Designing a nanobody against bacterial acylphosphatase

Target acylphosphatase: MATRLIIHGRVQGVFYRDWTVRTAGGLALSGWVRNLSDGTVEAHLEGEADKVRSLIERMHEGPPRAEVSRIEESEAAPEGLSTFERR

Starting nanobody, numbered sequentially along the chain: DVQLVESGGGLVQPGGSLRLSCAASGFTLSNYETGWFRQAPGKEREFIGSISPNSGTPFYAVSEKGRFTISRDNSKNTLYLQMNSLRPEDTAVYYCAADPAGPSSSDQYWGQGTLVTVSS

Folding the sequences together gives this model.
Amino acid sequence: MATRLIIHGRVQGVFYRDWTVRTAGGLALSGWVRNLSDGTVEAHLEGEADKVRSLIERMHEGPPRAEVSRIEESEAAPEGLSTFERR
Amino acid sequence: DVQLVESGGGLVQPGGSLRLSCAASGFTLSNYETGWFRQAPGKEREFIGSISPNSGTPFYAVSEKGRFTISRDNSKNTLYLQMNSLRPEDTAVYYCAADPAGPSSSDQYWGQGTLVTVSS
Repeated sequence: MATRLIIHGRVQGVFYRDWTVRTAGGLALSGWVRNLSDGTVEAHLEGEADKVRSLIERMHEGPPRAEVSRIEESEAAPEGLSTFERR
Repeated sequence: DVQLVESGGGLVQPGGSLRLSCAASGFTLSNYETGWFRQAPGKEREFIGSISPNSGTPFYAVSEKGRFTISRDNSKNTLYLQMNSLRPEDTAVYYCAADPAGPSSSDQYWGQGTLVTVSS
């Protein structure tokens, strides 16, 4: 089981992706994070369930300049990732 | 085309000060969130602070509060980091960065870094 997120708000151009990579790495999570053309950020999370929840809770705040308005969560197929990457 | 170049690093005594510069070419710094990071040997890259587009409002990591000041000179398209009361723990390669919005600009812009060594 993997978790897919769509993050809304002021989340592009504020170092959100870099923050996500660093924070996910500190929690030993795998996945990726990227900017979408509609201004949102999309993330794919793989790892221990409690660590995934911890990251999502932190992602509501994000880096200092981010203003997250909501995060959509959905299930995704595991991709078998061993790193967390910025895309 | 796009380039960020840090300068001003060097060897400094504990308690000393340094001012780092980050000159940008190929884009206008004031259109982006821009900031400073550092990476000490054997450690992960650490956020120091950033400065907002247009208004130029700085924001700092809590751990660096009070010793470091970020500023931007739009006429020179240059970002600065003033570091005071330096300690051996501040020894690191210092990087400037810009984070553009949009998927076609999904990569951040990073400089090559400038080494700061604080040693008695």

All structures and binding effects described here are predicted by computation, and none is measured in a laboratory.

1. Problem: In the starting design, the first baseline, binder G35 in CDR1 grazes target F15. Binder D99 in CDR3 packs against target G13 and F15, hydrogen-bonds to the V14 and F15 backbone, and forms a salt bridge with R17. Does G35->Y with D99->Q help or hurt? Solution: It hurts predicted binding badly, and no reliable pose emerges. Glutamine lacks the charge to pair with target R17, and tyrosine may crowd target F15, so either could be responsible.

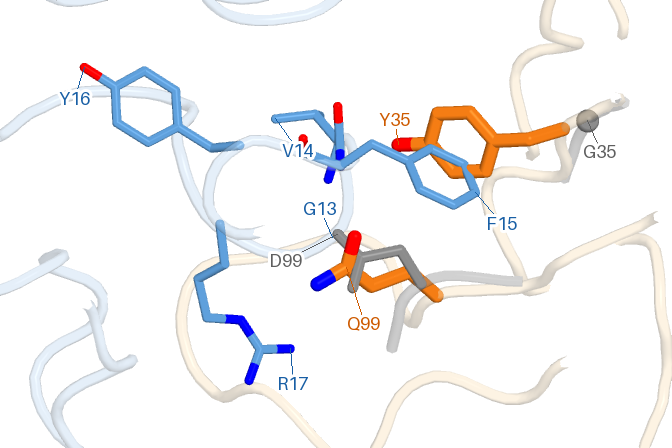
D99->Q and G35->Y overlaid on the baseline pose near target F15 and R17, with old side chains gray, new ones orange and target residues blue. Only one of the repeated predictions is pictured each time, with dashes for its possible hydrogen bonds; some don't hold up in repeat predictions, and the text doesn't count them.

2. Problem: Binder E33 in CDR1 rests against target V14, F15 and R65, forming a salt bridge with the last. Binder P100 in CDR3 skims target G13, R17 and N35. Would E33->R with P100->A disrupt binding? Solution: Yes, predicted binding weakens, and the binder's placement is uncertain. Arginine probably turns attraction to target R65 into repulsion, while losing proline may loosen the loop.

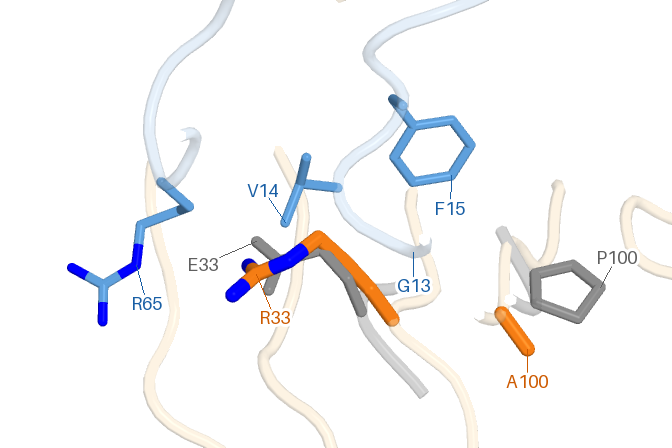
E33->R and P100->A with target G13, V14, F15 and R65.

3. Problem: Binder D99 holds the target's V14 and F15 backbone and R17, while P103, also in CDR3, leans on target S37. What is the net effect of D99->Q with P103->S? Solution: A large net loss in predicted binding, with no dependable pose. A second large loss involving glutamine casts suspicion on position 99, though neither variant isolates it.

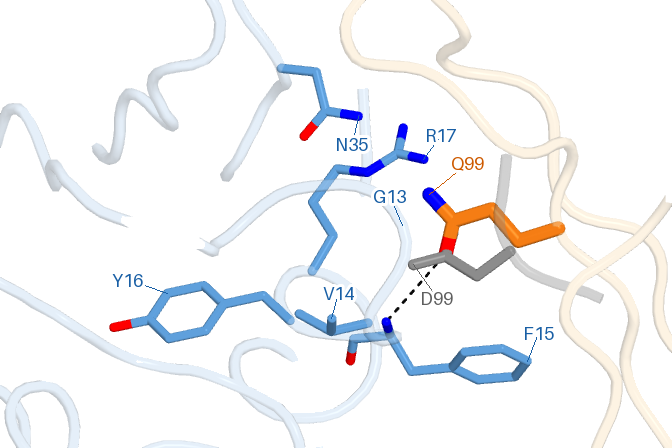
D99->Q with target G13 through R17 and N35.

4. Problem: Binder D99 pairs with target R17, and binder P103 touches target S37. If we swap in D99->G and P103->I, does the binder hold on any differently? Solution: Yes, it is predicted to lose much of its hold, and its position is unresolved. Glycine has no side chain to accept hydrogen bonds from the target backbone, and isoleucine at 103 apparently cannot compensate.

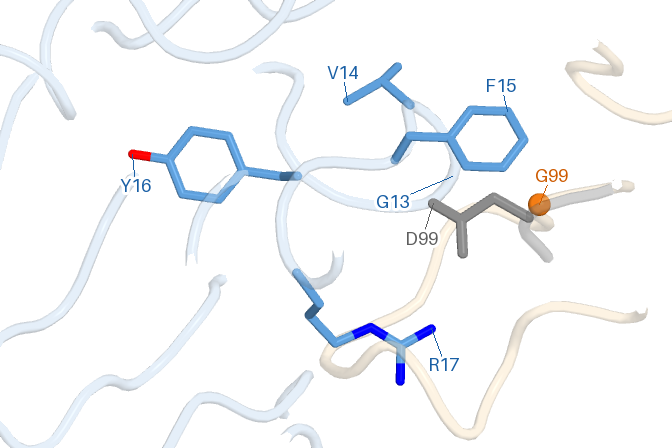
D99->G overlaid on the baseline pose near target G13 through R17.

5. Problem: In CDR3, the backbone of binder G102 hydrogen-bonds to target Q12, and binder S106 brushes target R17 and R86. Can you tell whether G102->N with S106->G improves or worsens binding? Solution: Neither; the prediction looks neutral, and the baseline stays. Binder N102 has no stable contact, but the G106 backbone bonds to target R17. Among other shifts, binder A101 leaves target Q12 and binder W110 meets target D18. Gains and losses plausibly cancel.

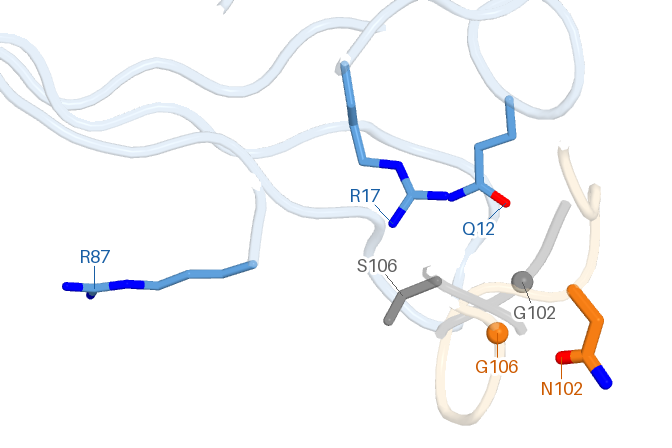
S106->G and G102->N with target Q12, R17 and R87.

6. Problem: Binder E33 pairs with target R65, and binder F59 in CDR2 lies against target P64 and R65. Would you expect E33->D with F59->P to help the binder engage? Solution: No, it should hinder engagement, according to the prediction, which finds no convincing pose. Aspartate keeps the charge but may fall short of target R65, while proline removes an aromatic surface and may distort the backbone.

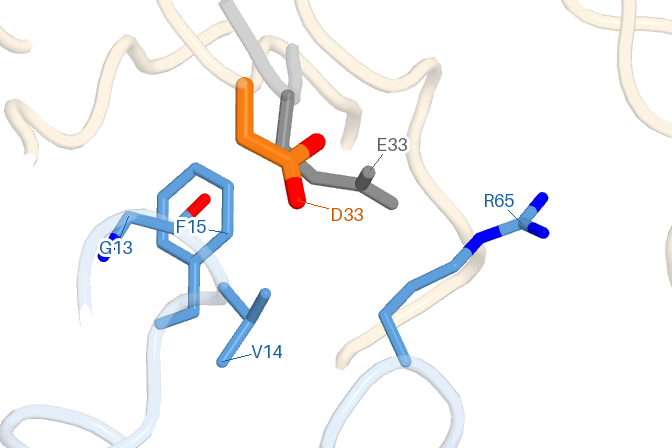
E33->D with target G13, V14, F15 and R65.

7. Problem: Binder D99 bonds to the target's V14 and F15 backbone and R17, while binder P100 makes only glancing contacts. Does D99->P with P100->M help or hurt? Solution: It hurts predicted binding, and the complex cannot be modelled reliably. Proline supplies neither the charge nor the side-chain hydrogen bonds of aspartate, a likely cause, although methionine may contribute.

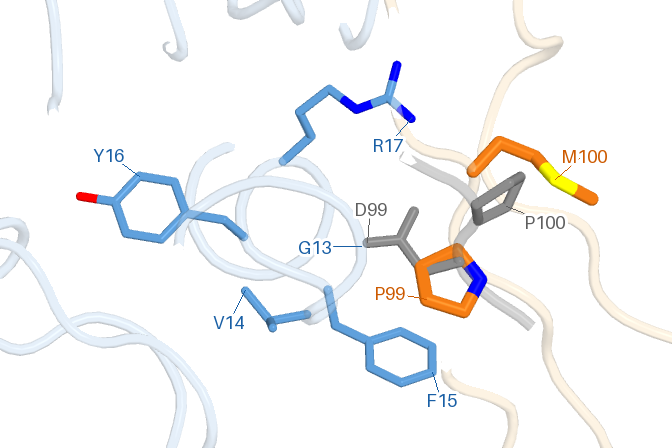
D99->P and P100->M with target G13 through R17.

8. Problem: In CDR3, binder P103 rests on target S37, and binder D107 just reaches target R86. Would P103->K with D107->P disrupt binding? Solution: Yes, binding is predicted to suffer. No trustworthy pose shows why, but removing one proline and adding another could reshape the loop that carries binder D99.

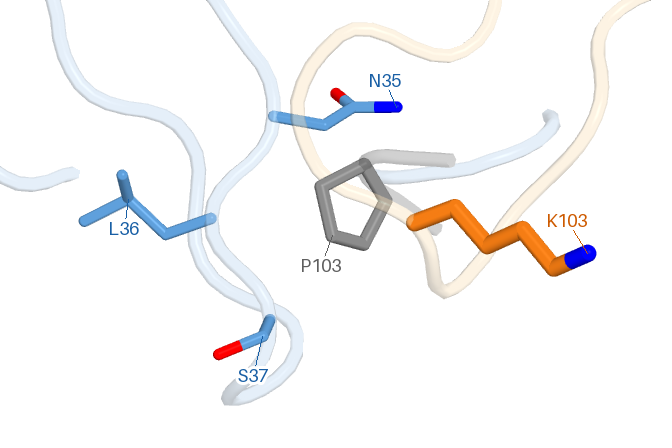
P103->K with target N35, L36 and S37.

9. Problem: Binder E33 forms a salt bridge with target R65, and binder D107 lightly touches target R86. What is the net effect of E33->F with D107->Y? Solution: A large net loss in computed binding, with no settled pose. Both substitutions replace an acid near a target arginine with a bulky neutral ring, so lost attraction and crowding are plausible causes.

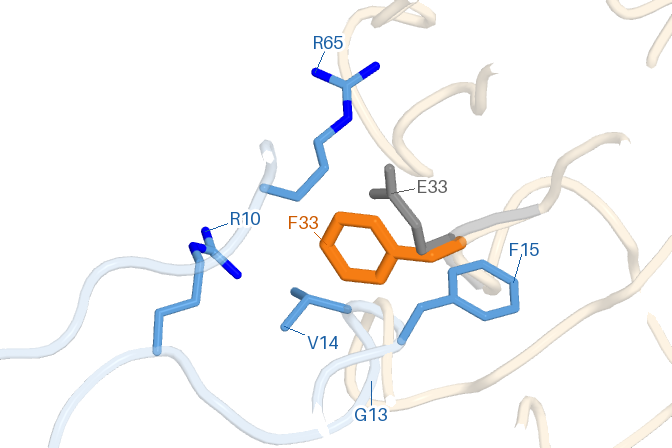
E33->F overlaid on the baseline pose near target R10, V14, F15 and R65.

10. Problem: Binder F59 covers target P64 and R65, and binder D107 grazes target R86. If we swap in F59->Y and D107->Y, does the binder hold on any differently? Solution: Yes, its predicted hold is far weaker, and its placement is unclear. The added hydroxyl at 59 may fit poorly, or the charge at 107 may matter more than its faint contact suggests.

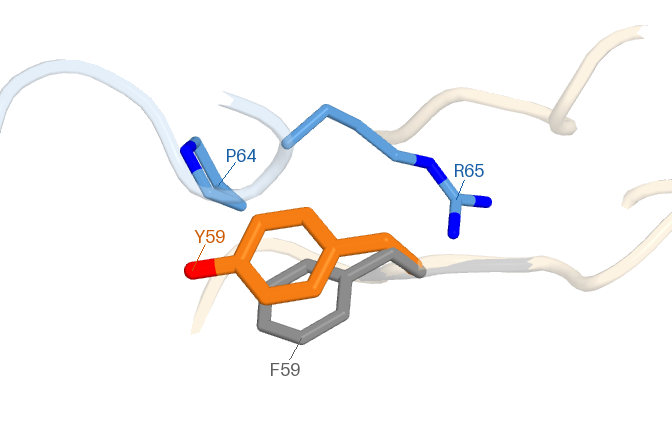
F59->Y overlaid on the baseline pose near target P64 and R65.

11. Problem: In CDR3, binder P100 skims target G13, R17 and N35, while binder S104 has no consistent contact. Can you tell whether P100->K with S104->D improves or worsens binding? Solution: It improves predicted binding, and both substitutions enter the baseline. Binder K100 keeps the same light contacts, and D104 brushes target R17. The binder's S105 backbone gains a hydrogen bond to target R86, and its framework R45 meets target R22 despite their like charges, while its E33 leaves target F15. The new side chains touch too little to explain the gain directly; the loop may settle better, with D104 adding attraction to target R17.

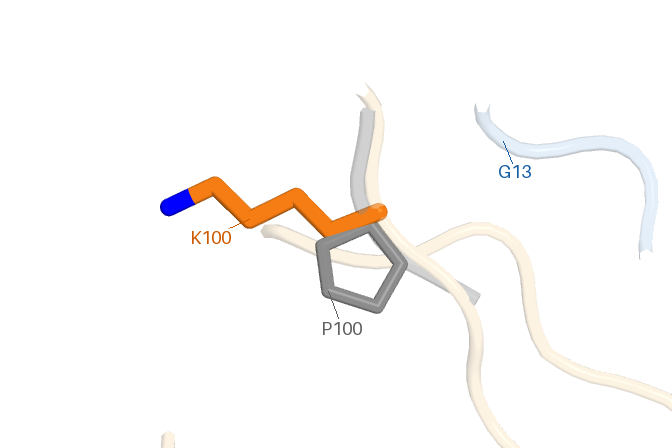
P100->K with target G13.

12. Problem: Binder F59 lies against target P64 and R65, and the backbone of binder G102 now bonds to target Q12 and N35. Would you expect F59->Y with G102->L to help the binder engage? Solution: No, predicted engagement is much poorer. Binder Y59 keeps both contacts, but L102 loses the bond to target Q12. Binder D99 comes near the like-charged target D18, and binder S105 leaves target R87. A shifted CDR3 may cost more than it gains from new bonds, such as binder D107 to target R17. Tyrosine at 59, twice part of a large loss, also remains suspect.

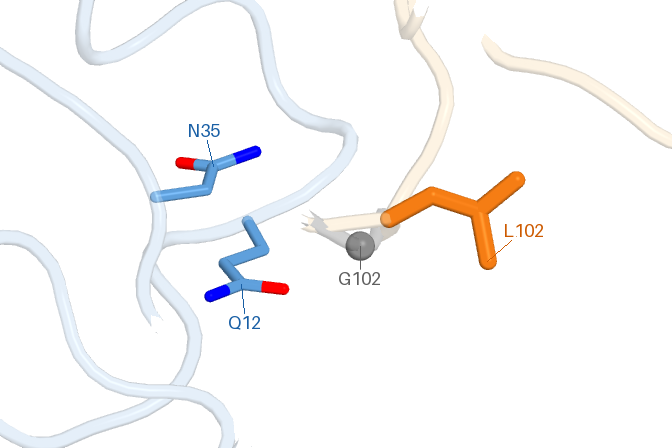
G102->L with target Q12 and N35.

13. Problem: Binder G102 bonds to target Q12 and N35. Binder S105, also in CDR3, bonds through its backbone to target R86 and rests against R87. Does G102->Y with S105->E help or hurt? Solution: It hurts predicted binding. Binder Y102 keeps the bond to target Q12 and packs along N35, L36 and S37, but loses the N35 hydrogen bond. Binder E105 has no lasting contact, and binder P103 leaves target S37. The ring's added packing apparently fails to repay these losses.

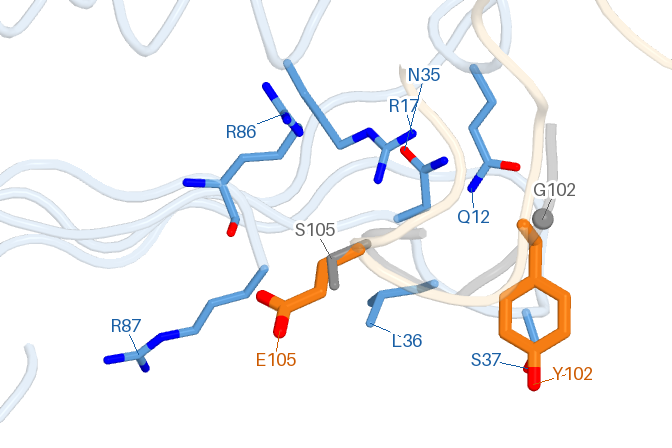
G102->Y and S105->E with target Q12, N35, L36, S37, R86 and R87.

14. Problem: In CDR3, binder A98 just reaches target F15, and binder A101 sits against target Q12. Would A98->L with A101->Q disrupt binding? Solution: Yes, computed binding declines. Both larger residues keep the old contacts. Binder E33 regains target F15 and binder D99 adds a bond to the target G13 backbone, while binder R45 stops packing against target R22. These contacts do not readily explain the loss.

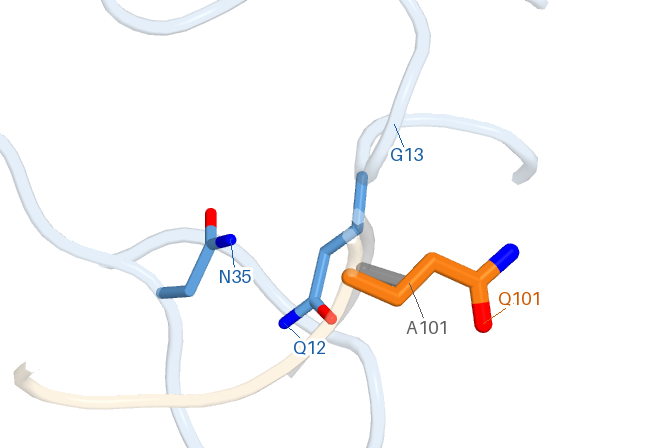
A101->Q with target Q12, G13 and N35.

15. Problem: Binder E33 pairs with target R65, and binder A97 in CDR3 packs against target F15. What is the net effect of E33->W with A97->E? Solution: A large net loss in predicted binding, with no credible pose. Tryptophan cannot make the salt bridge, and glutamate probably forces a charge into the small nonpolar space beside target F15.

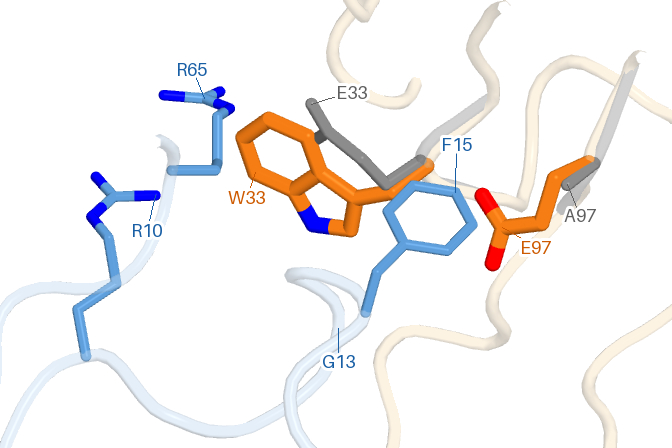
E33->W and A97->E overlaid on the baseline pose near target R10, G13, F15 and R65.

16. Problem: Binder S105 contacts target R86 and R87, and binder Q108 in CDR3 lies against target R86. If we swap in S105->P and Q108->E, does the binder hold on any differently? Solution: Yes, it is predicted to hold on better, and both substitutions join the baseline. Binder P105 preserves serine's contacts, while E108 forms salt bridges with target R17 and R86. These likely outweigh repulsion from nearby target D18, and proline may steady the loop, but the two contributions cannot be separated.

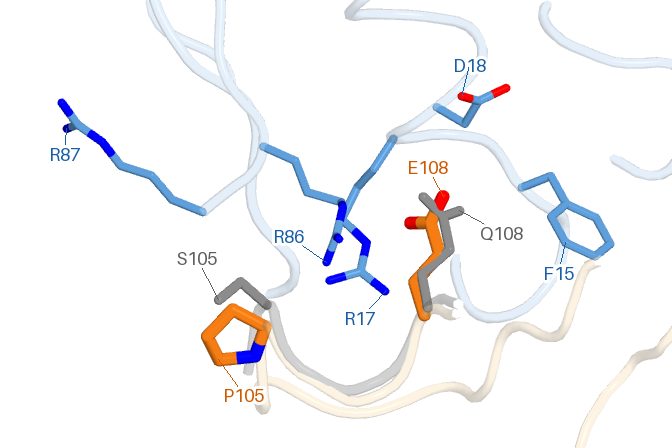
Q108->E and S105->P with target R17, D18, R86 and R87.

17. Problem: Binder K100 lightly touches target G13, R17 and N35, and binder A101 rests on target Q12. Can you tell whether K100->P with A101->Q improves or worsens binding? Solution: It greatly worsens predicted binding. Binder Q101 still touches target Q12, and the binder's P100 backbone gains bonds to target R17 and N35. However, binder E108 loses its salt bridge to target R17, and binder P105 leaves target R87. Together the substitutions may pull the later part of CDR3 out of position.

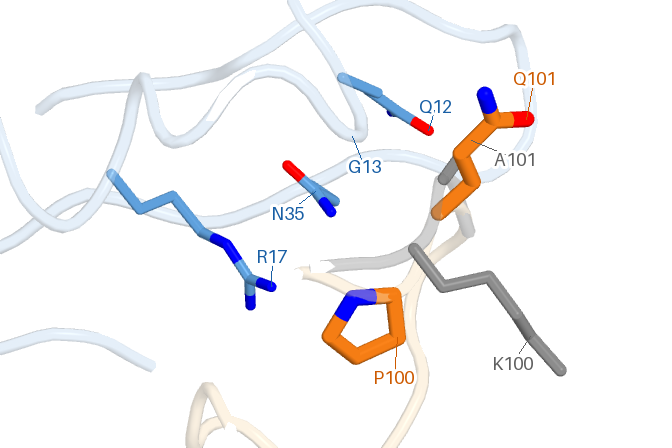
K100->P and A101->Q with target Q12, G13, R17 and N35.

The best design carries P100->K, S104->D, S105->P and Q108->E. Its predicted binding is far better than the starting design's, and its interface is modelled with moderate confidence.

Final nanobody: DVQLVESGGGLVQPGGSLRLSCAASGFTLSNYETGWFRQAPGKEREFIGSISPNSGTPFYAVSEKGRFTISRDNSKNTLYLQMNSLRPEDTAVYYCAADKAGPDPSDEYWGQGTLVTVSS

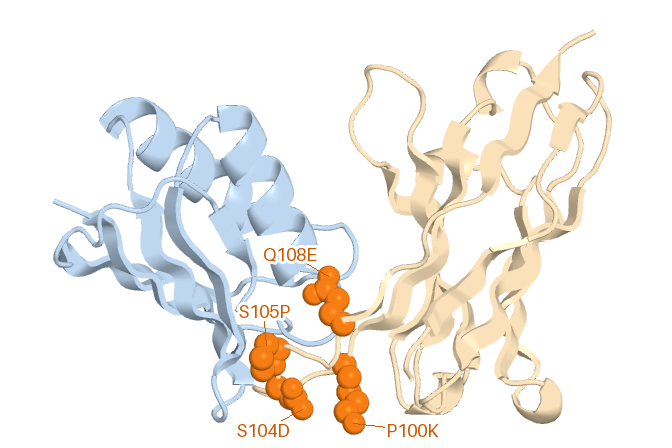
The whole final complex, with the target pale blue, the binder pale orange and side chains that differ from the start as orange spheres.

The predictions favor a binder that meets this target's arginines with acids. Binder E33 pairs with target R65, and binder E108 with target R17 and R86. Binder D99 engages both target R17 and the V14 and F15 backbone. Every variant replacing E33 or D99 fares worse, although each also carries a second substitution. Nonpolar packing surrounds these charges: the binder's A97 and framework F37 meet target F15, while its F59 and framework F47 cover target P64 and R65.

In the rest of CDR3, the predictions favor small residues at 101 and 102 beside target Q12, proline at 103 against target S37, and the pairs K100 with D104 and P105 with E108. They argue against removing the acids at 33, 99 or 107, replacing F59, putting a charge at 97, or adding bulky side chains at 101 and 102. New contacts at one point in this loop may not repay those lost further along it.